A proline juts from a loop of methionine--tRNA ligase, just past the end of an exposed β-strand. That loop, the strand and a short helix nearby form the site for a 78-residue minibinder. All structures and binding outcomes described here are computed predictions, not measurements.

Target sequence: MSISYDDFKKLDLRVAKILKIEEIPGKTKIVKGEIDLGDETRDVIIGGAEFYEPEDLIGKTVIVVANLEPKKMAGVESNAMLLAADVNDKPFWLSVDPKVEPGTQIK

Starting binder sequence: QRIIGEREFEHDNYDVTLSFAAFEPVRNGRTRERVAYIVRARPAEGVEPDDALEARALEAGRRVAEVIDAELERELQQ

Predicted structure:
Amino acid sequence: MSISYDDFKKLDLRVAKILKIEEIPGKTKIVKGEIDLGDETRDVIIGGAEFYEPEDLIGKTVIVVANLEPKKMAGVESNAMLLAADVNDKPFWLSVDPKVEPGTQIK
Amino acid sequence: QRIIGEREFEHDNYDVTLSFAAFEPVRNGRTRERVAYIVRARPAEGVEPDDALEARALEAGRRVAEVIDAELERELQQ
């Protein structure tokens, strides 16, 4: 199934940086992250926590879709999602050169 | 990045660990360290897991972490 360029342009894709990681009570596969989007920070849910140490995540430059409808999961409201390659449920997050500032648009 | 500090304390039979890391973003042609942090809570030895106690321990850790983060960010910007 194909999509139009106008549909693609609806995605608000941005560079972000993970600033904070907090465990979620009772959850081993997800953590709460706070990401820097340049002019603001946001809470997000980050999956794949069973595969990585939090120290592997903080400070990472990542790519996010920033305009998802708000959804509450495990007590965390999130309207953004980190993009990753999915290899057998283990995420490998997309990134760019860390010199690219958080908030930079991806198009 | 590298770990630049850790704090540990107990809250309601949970061991709370805070880890602070520095990393060096480049902005406007100069390098300045930023601080990121991790909040963890584990039941103390022999304590059964309890999601409500874990949530309170994580909240306590977050409050402490926010204070320390603000101090470290201020010091790194001087």

In the starting model, the binder's third strand pairs with the target's strand, with binder Y37 and V39 making backbone hydrogen bonds to target L19, I21 and E23. The binder's helix lies against the proline, target P25. Each step mutates the template, meaning the best design so far, and is judged against it.

Problem 1. What happens when the binder takes I38V in its third strand together with E54F in its helix?

Solution. Computed binding stays about level, and the template is unchanged. Valine keeps the isoleucine's contacts with target P54, E55 and I58 and adds I21. Phenylalanine rests against target E23 and P25, removing a negative charge near E23 but giving up the glutamate's hydrogen bond to the target G26 backbone. Among other shifts, binder S19 gains a hydrogen bond to target E55, while binder R42 loses its salt bridge to target E23. Gains and losses may cancel.

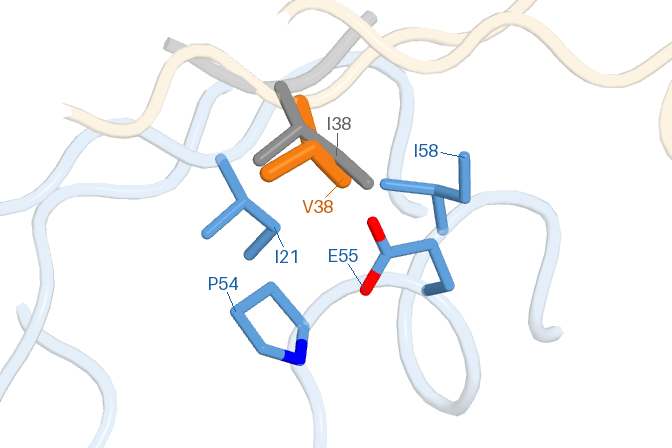
Binder mutation I38V, with the old side chain in gray, the new one in orange, and target I21, P54, E55 and I58 in blue. Only one of the repeated predictions is pictured each time, with dashes for its possible hydrogen bonds; a bond that most other predictions lack is treated as absent in the text.

Problem 2. How does the design respond to S19I, in the binder's second strand?

Solution. There is little change in computed binding, so serine stays. It only grazes target E55, whereas the larger isoleucine settles against it. Binder R27 gains a hydrogen bond to the target G38 backbone, but binder A41 loses its backbone bond to target E23, and binder R40 leaves target P54. The added packing seems to bring no net benefit.

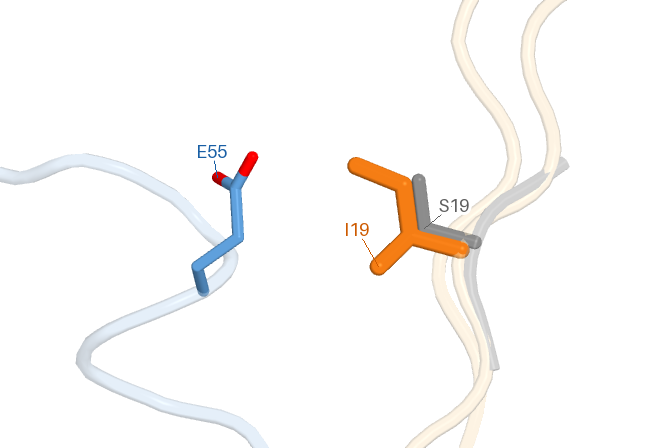
Binder mutation S19I beside target E55.

Problem 3. What does R62N, in the binder's helix, do?

Solution. Computed binding goes down, and the mutation is dropped. The arginine forms a salt bridge with target E22, although it also lies near the positive target K32. The variant cannot be placed reliably on the target, so its contacts are unknown. A short, neutral asparagine would be unable to replace the salt bridge.

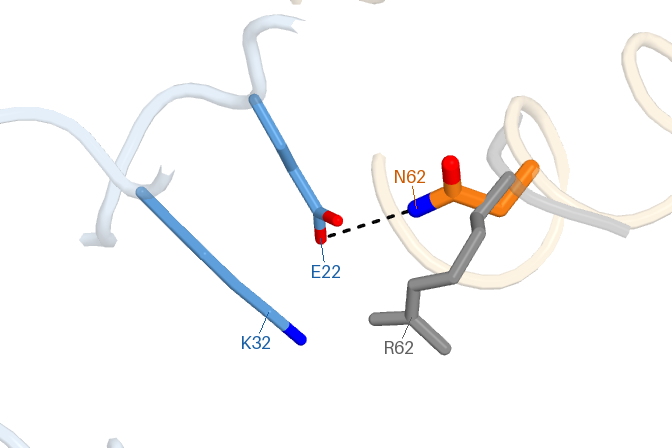
Binder mutation R62N with target E22 and K32.

Problem 4. One turn earlier in the same helix, what is the effect of L58R?

Solution. This sends computed binding down, and the template keeps its leucine. That side chain lies against target E23 and P25, giving the proline ring a nonpolar partner. No dependable pose emerges for arginine, whose length and charge plausibly suit this spot less well, even with glutamates nearby.

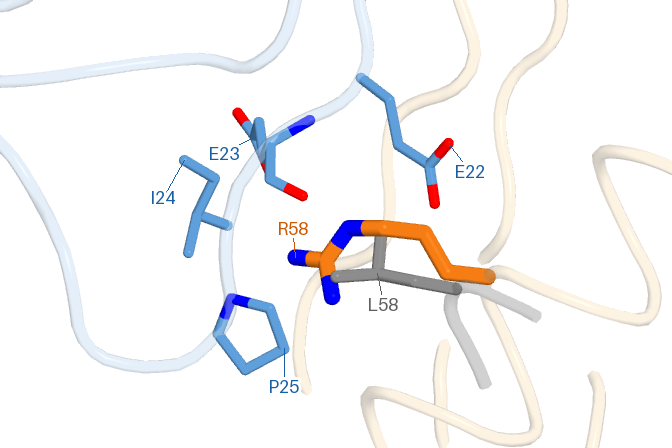
Binder mutation L58R alongside target E22, E23, I24 and P25.

Problem 5. E54D shortens a side chain on the binder's helix by one carbon. What follows?

Solution. Computed binding goes down sharply, so glutamate remains. It touches target P25 and hydrogen-bonds to the target G26 backbone, despite the like charge of target E23. The variant's position is uncertain. Losing the hydrogen bond is unlikely to be the whole explanation, because step 1 loses it too. Aspartate may keep the repulsion while lacking the reach to make useful contacts.

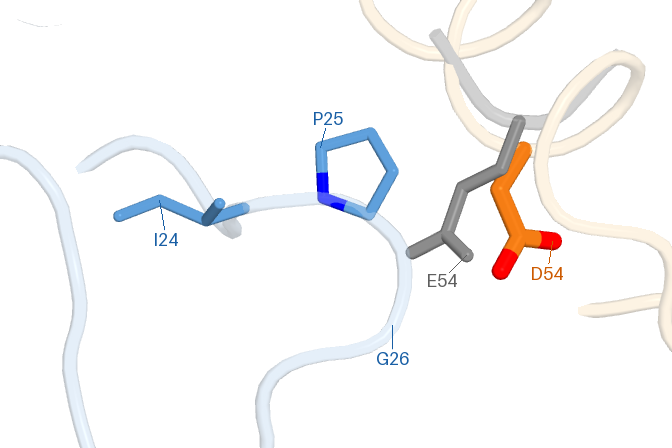
Binder mutation E54D near target I24, P25 and G26.

Problem 6. How does the binder fare with R42Y in the third strand and L58F in the helix?

Solution. With this pair, computed binding goes down, and neither is kept. In the template, binder R42 forms a salt bridge with target E23, and binder L58 covers target E23 and P25. Tyrosine removes the charge, and phenylalanine may be too bulky for the leucine's place. With no trustworthy pose and both mutations made at once, the loss cannot be assigned to either.

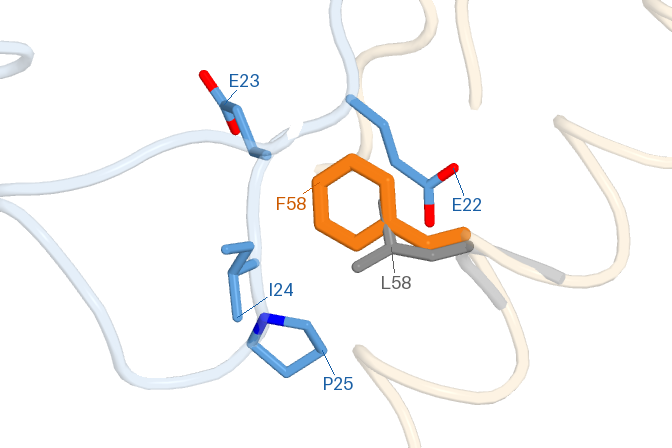
Binder mutation L58F with target E22, E23, I24 and P25.

Problem 7. What comes of A41R, in the binder's third strand?

Solution. Computed binding goes down a long way, and alanine is retained. Its contact is a backbone hydrogen bond to target E23, which arginine could in principle also make, so that contact does not explain the result. The variant has no reliable placement. Perhaps a large side chain crowds this end of the paired strands.

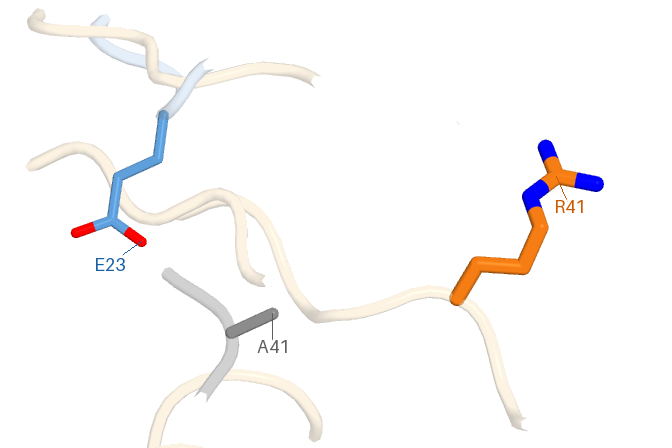
Binder mutation A41R, laid onto the template's pose, beside target E23.

Problem 8. Does A55T, in the binder's helix, alter the prediction?

Solution. Computed binding is essentially unchanged, and the template stands. Alanine sits against target P25, while threonine only brushes it. Binder D51 picks up contact with that proline, and binder L58 with target E22, but the hydrogen bonds from binder A41 to target E23 and binder E54 to target G26 disappear. The interface appears to rearrange without profit.

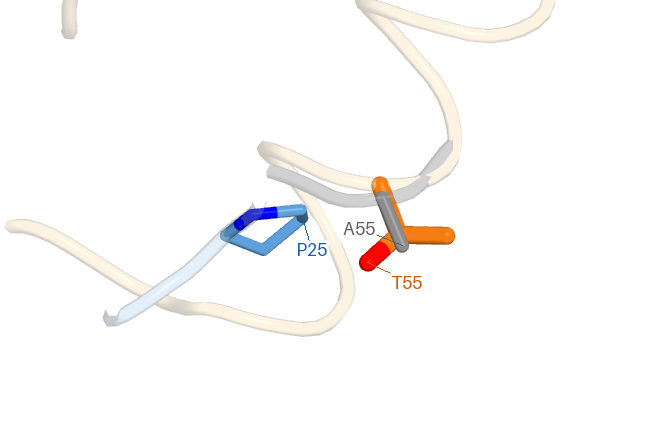
Binder mutation A55T next to target P25.

Problem 9. What is the result of R40P, in the binder's third strand?

Solution. Computed binding goes down steeply, and the mutation is discarded. Arginine lies along target E23 and P54 and forms a salt bridge with target E55. The variant yields no convincing pose. Proline cannot make that bridge, and its constrained backbone, which lacks an amide hydrogen, probably distorts the strand that pairs with the target.

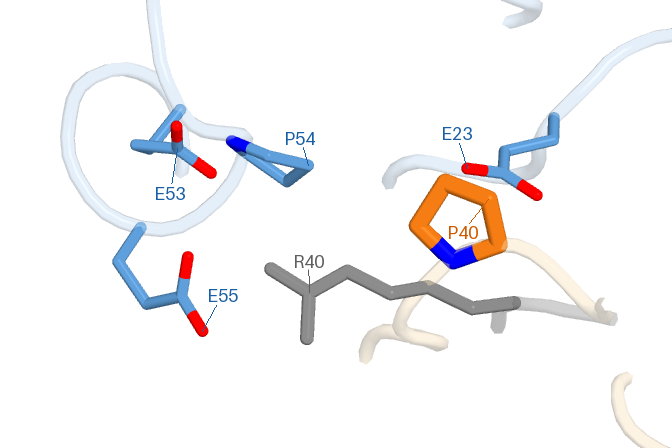
Binder mutation R40P, laid onto the template's pose, with target E23, E53, P54 and E55.

Problem 10. What if the binder carries V47A in a loop and E54R in the helix?

Solution. Computed binding holds roughly steady, and neither mutation is adopted. Binder position 47 has no consistent target contact with either side chain. Arginine at 54 turns the repulsion with target E23 into a salt bridge and hydrogen-bonds to the target I24 backbone, but the glutamate's contacts with target P25 and G26 are gone. Matching the charge may only repay what is lost on the loop.

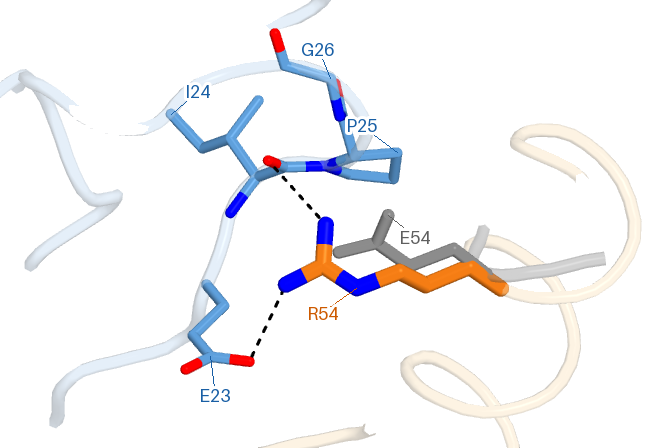
Binder mutation E54R among target E23, I24, P25 and G26.

Problem 11. How does R62Y, in the binder's helix, compare with the template?

Solution. Down goes computed binding, so arginine stays. Tyrosine is much larger than the asparagine of step 3, but it too lacks the charge for a salt bridge with target E22. Neither variant can be positioned with confidence, yet together they suggest that the positive charge matters here.

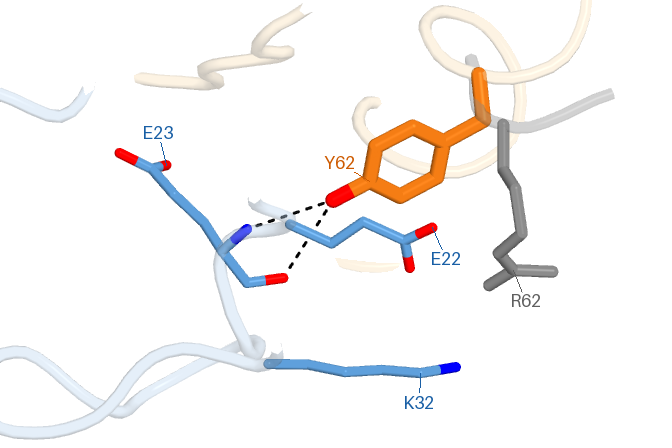
Binder mutation R62Y with target E22, E23 and K32.

Problem 12. What do R34P in the binder's third strand and L58K in its helix do together?

Solution. They take computed binding far down, and both are left behind. The template has a salt bridge from binder R34 to target D36, and its L58 rests on target E23 and P25. The variant's own contacts are unresolved. Proline may disturb the strand as well as remove the bridge, while lysine may share arginine's difficulty in step 4. Their effects cannot be separated.

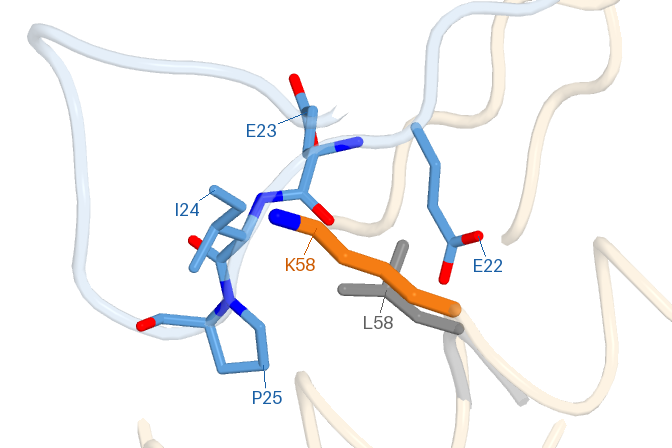
Binder mutation L58K, laid onto the template's pose, near target E22, E23, I24 and P25.

Problem 13. What happens with I38A, in the binder's third strand?

Solution. Computed binding goes up sharply, and this design becomes the template. Isoleucine contacts target P54, E55 and I58, and alanine keeps P54 and I58. Binder R40 gains a salt bridge with target E53, while binder R34 loses its bridge to target D36 and binder V39 its packing against target E22. One reading is that a methyl group lets the strand seat more comfortably against the target's helix. The branched valine of step 1 may still be too large for that, though E54F clouds the comparison.

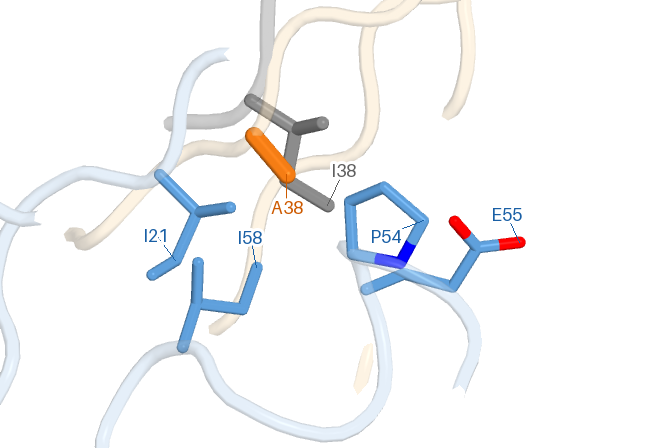
Binder mutation I38A with target I21, P54, E55 and I58.

Problem 14. How does the binder respond to S19T in the second strand plus E54M in the helix?

Solution. Computed binding goes up, and both mutations join I38A in the template. Threonine rests against target E55 and I58, which serine scarcely reaches. Methionine keeps contact with target P25 without placing a negative charge near target E23. The hydrogen bond to the target G26 backbone passes from binder E54 to binder D51, and binder A55 loses touch with target P25. Better packing and less repulsion are both plausible causes, but neither mutation is tested alone.

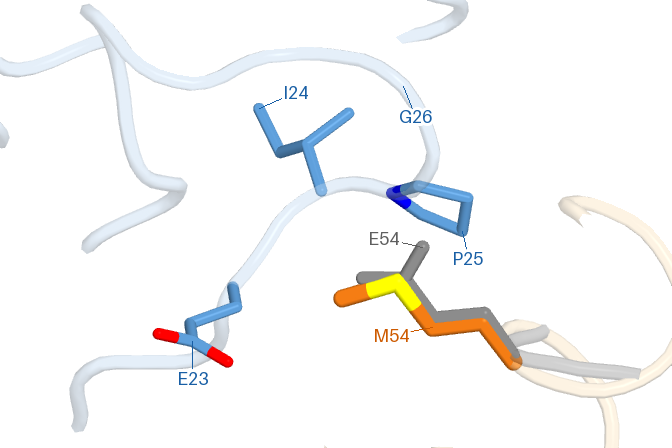
Binder mutation E54M beside target E23, I24, P25 and G26.

Problem 15. What follows from A38I in the binder's third strand and D51L in its helix?

Solution. The pair brings computed binding down, so the template keeps A38 and D51. Isoleucine touches target I21 and E55 as well as P54 and I58, yet binder R40 loses its bridge to target E53, and binder T19 its contact with target E55. Leucine still meets target P25, but its side chain cannot hydrogen-bond to target G26. The result fits a preference for a small residue at binder position 38, although D51L may also contribute.

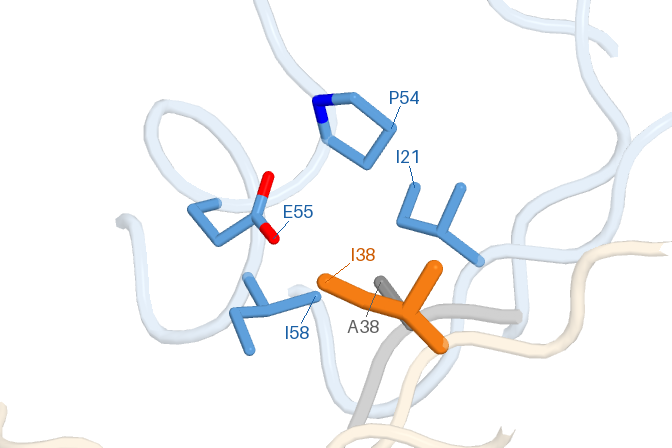
Binder mutation A38I among target I21, P54, E55 and I58.

Problem 16. What is the effect of P25D, in the binder's second strand?

Solution. Computed binding goes up by a wide margin, and the mutation enters the template. The binder's proline has no lasting target contact, and the aspartate lies near the like-charged target D36, so local contacts do not explain the gain. Farther away, binder Q1 gains a hydrogen bond to the target E55 backbone and contact with target K60, and binder I3 meets target E55. Removing proline may let the strand take a more regular shape and help the whole sheet settle.

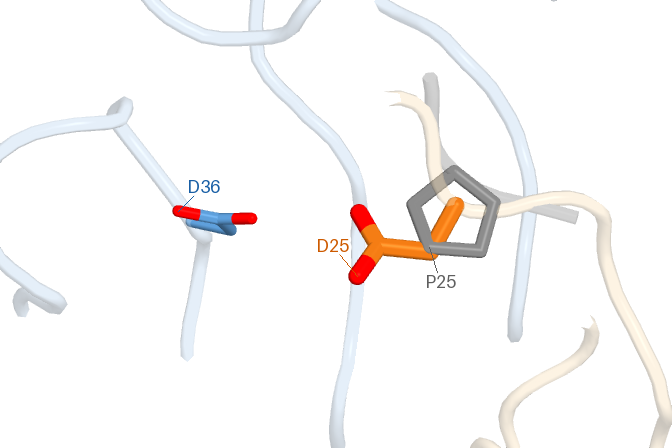
Binder mutation P25D near target D36.

The best design overall comes from step 16 and carries S19T, P25D, I38A and E54M. Its computed binding is far above that of the start, and its interface is predicted with confidence.

Final binder sequence: QRIIGEREFEHDNYDVTLTFAAFEDVRNGRTRERVAYAVRARPAEGVEPDDALMARALEAGRRVAEVIDAELERELQQ

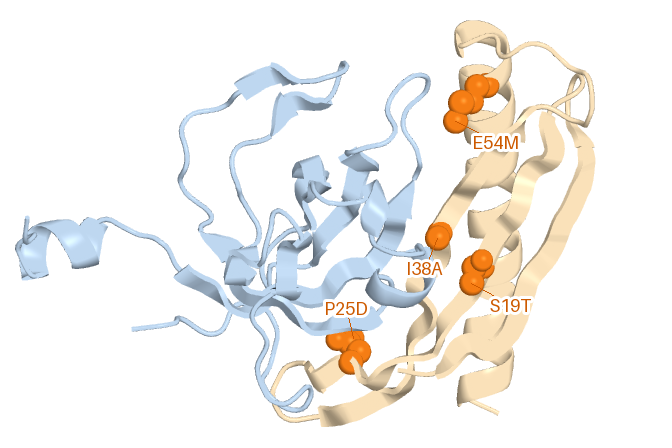
The whole final complex, with the target in pale blue, the binder in pale orange, and side chains that differ from the start as orange spheres.

For this target, the predictions favor a binder strand that pairs with target L19, I21 and E23 through the backbone of binder Y37, V39 and A41. They prefer alanine to isoleucine at binder position 38, facing the target's short helix, and alanine to arginine at 41. Binder T19, F23 and A36 add packing on the patch around target L19 and I58. At target P25, the favored arrangement is nonpolar cover from binder L58 and M54, with binder D51 bonding to the neighboring backbone, although other long side chains appear tolerated at 54.

Around this core, the predictions favor long, oppositely charged partners: binder R62 for target E22, binder R42 for target E23, binder R40 for target E53, binder R27 for target D36, and binder E66 for target K20. They disfavor proline at the tested positions in the binder's strands, aspartate at 54, neutral replacements for R62, and charged or aromatic replacements for L58, with the caution that some of this evidence comes from paired mutations.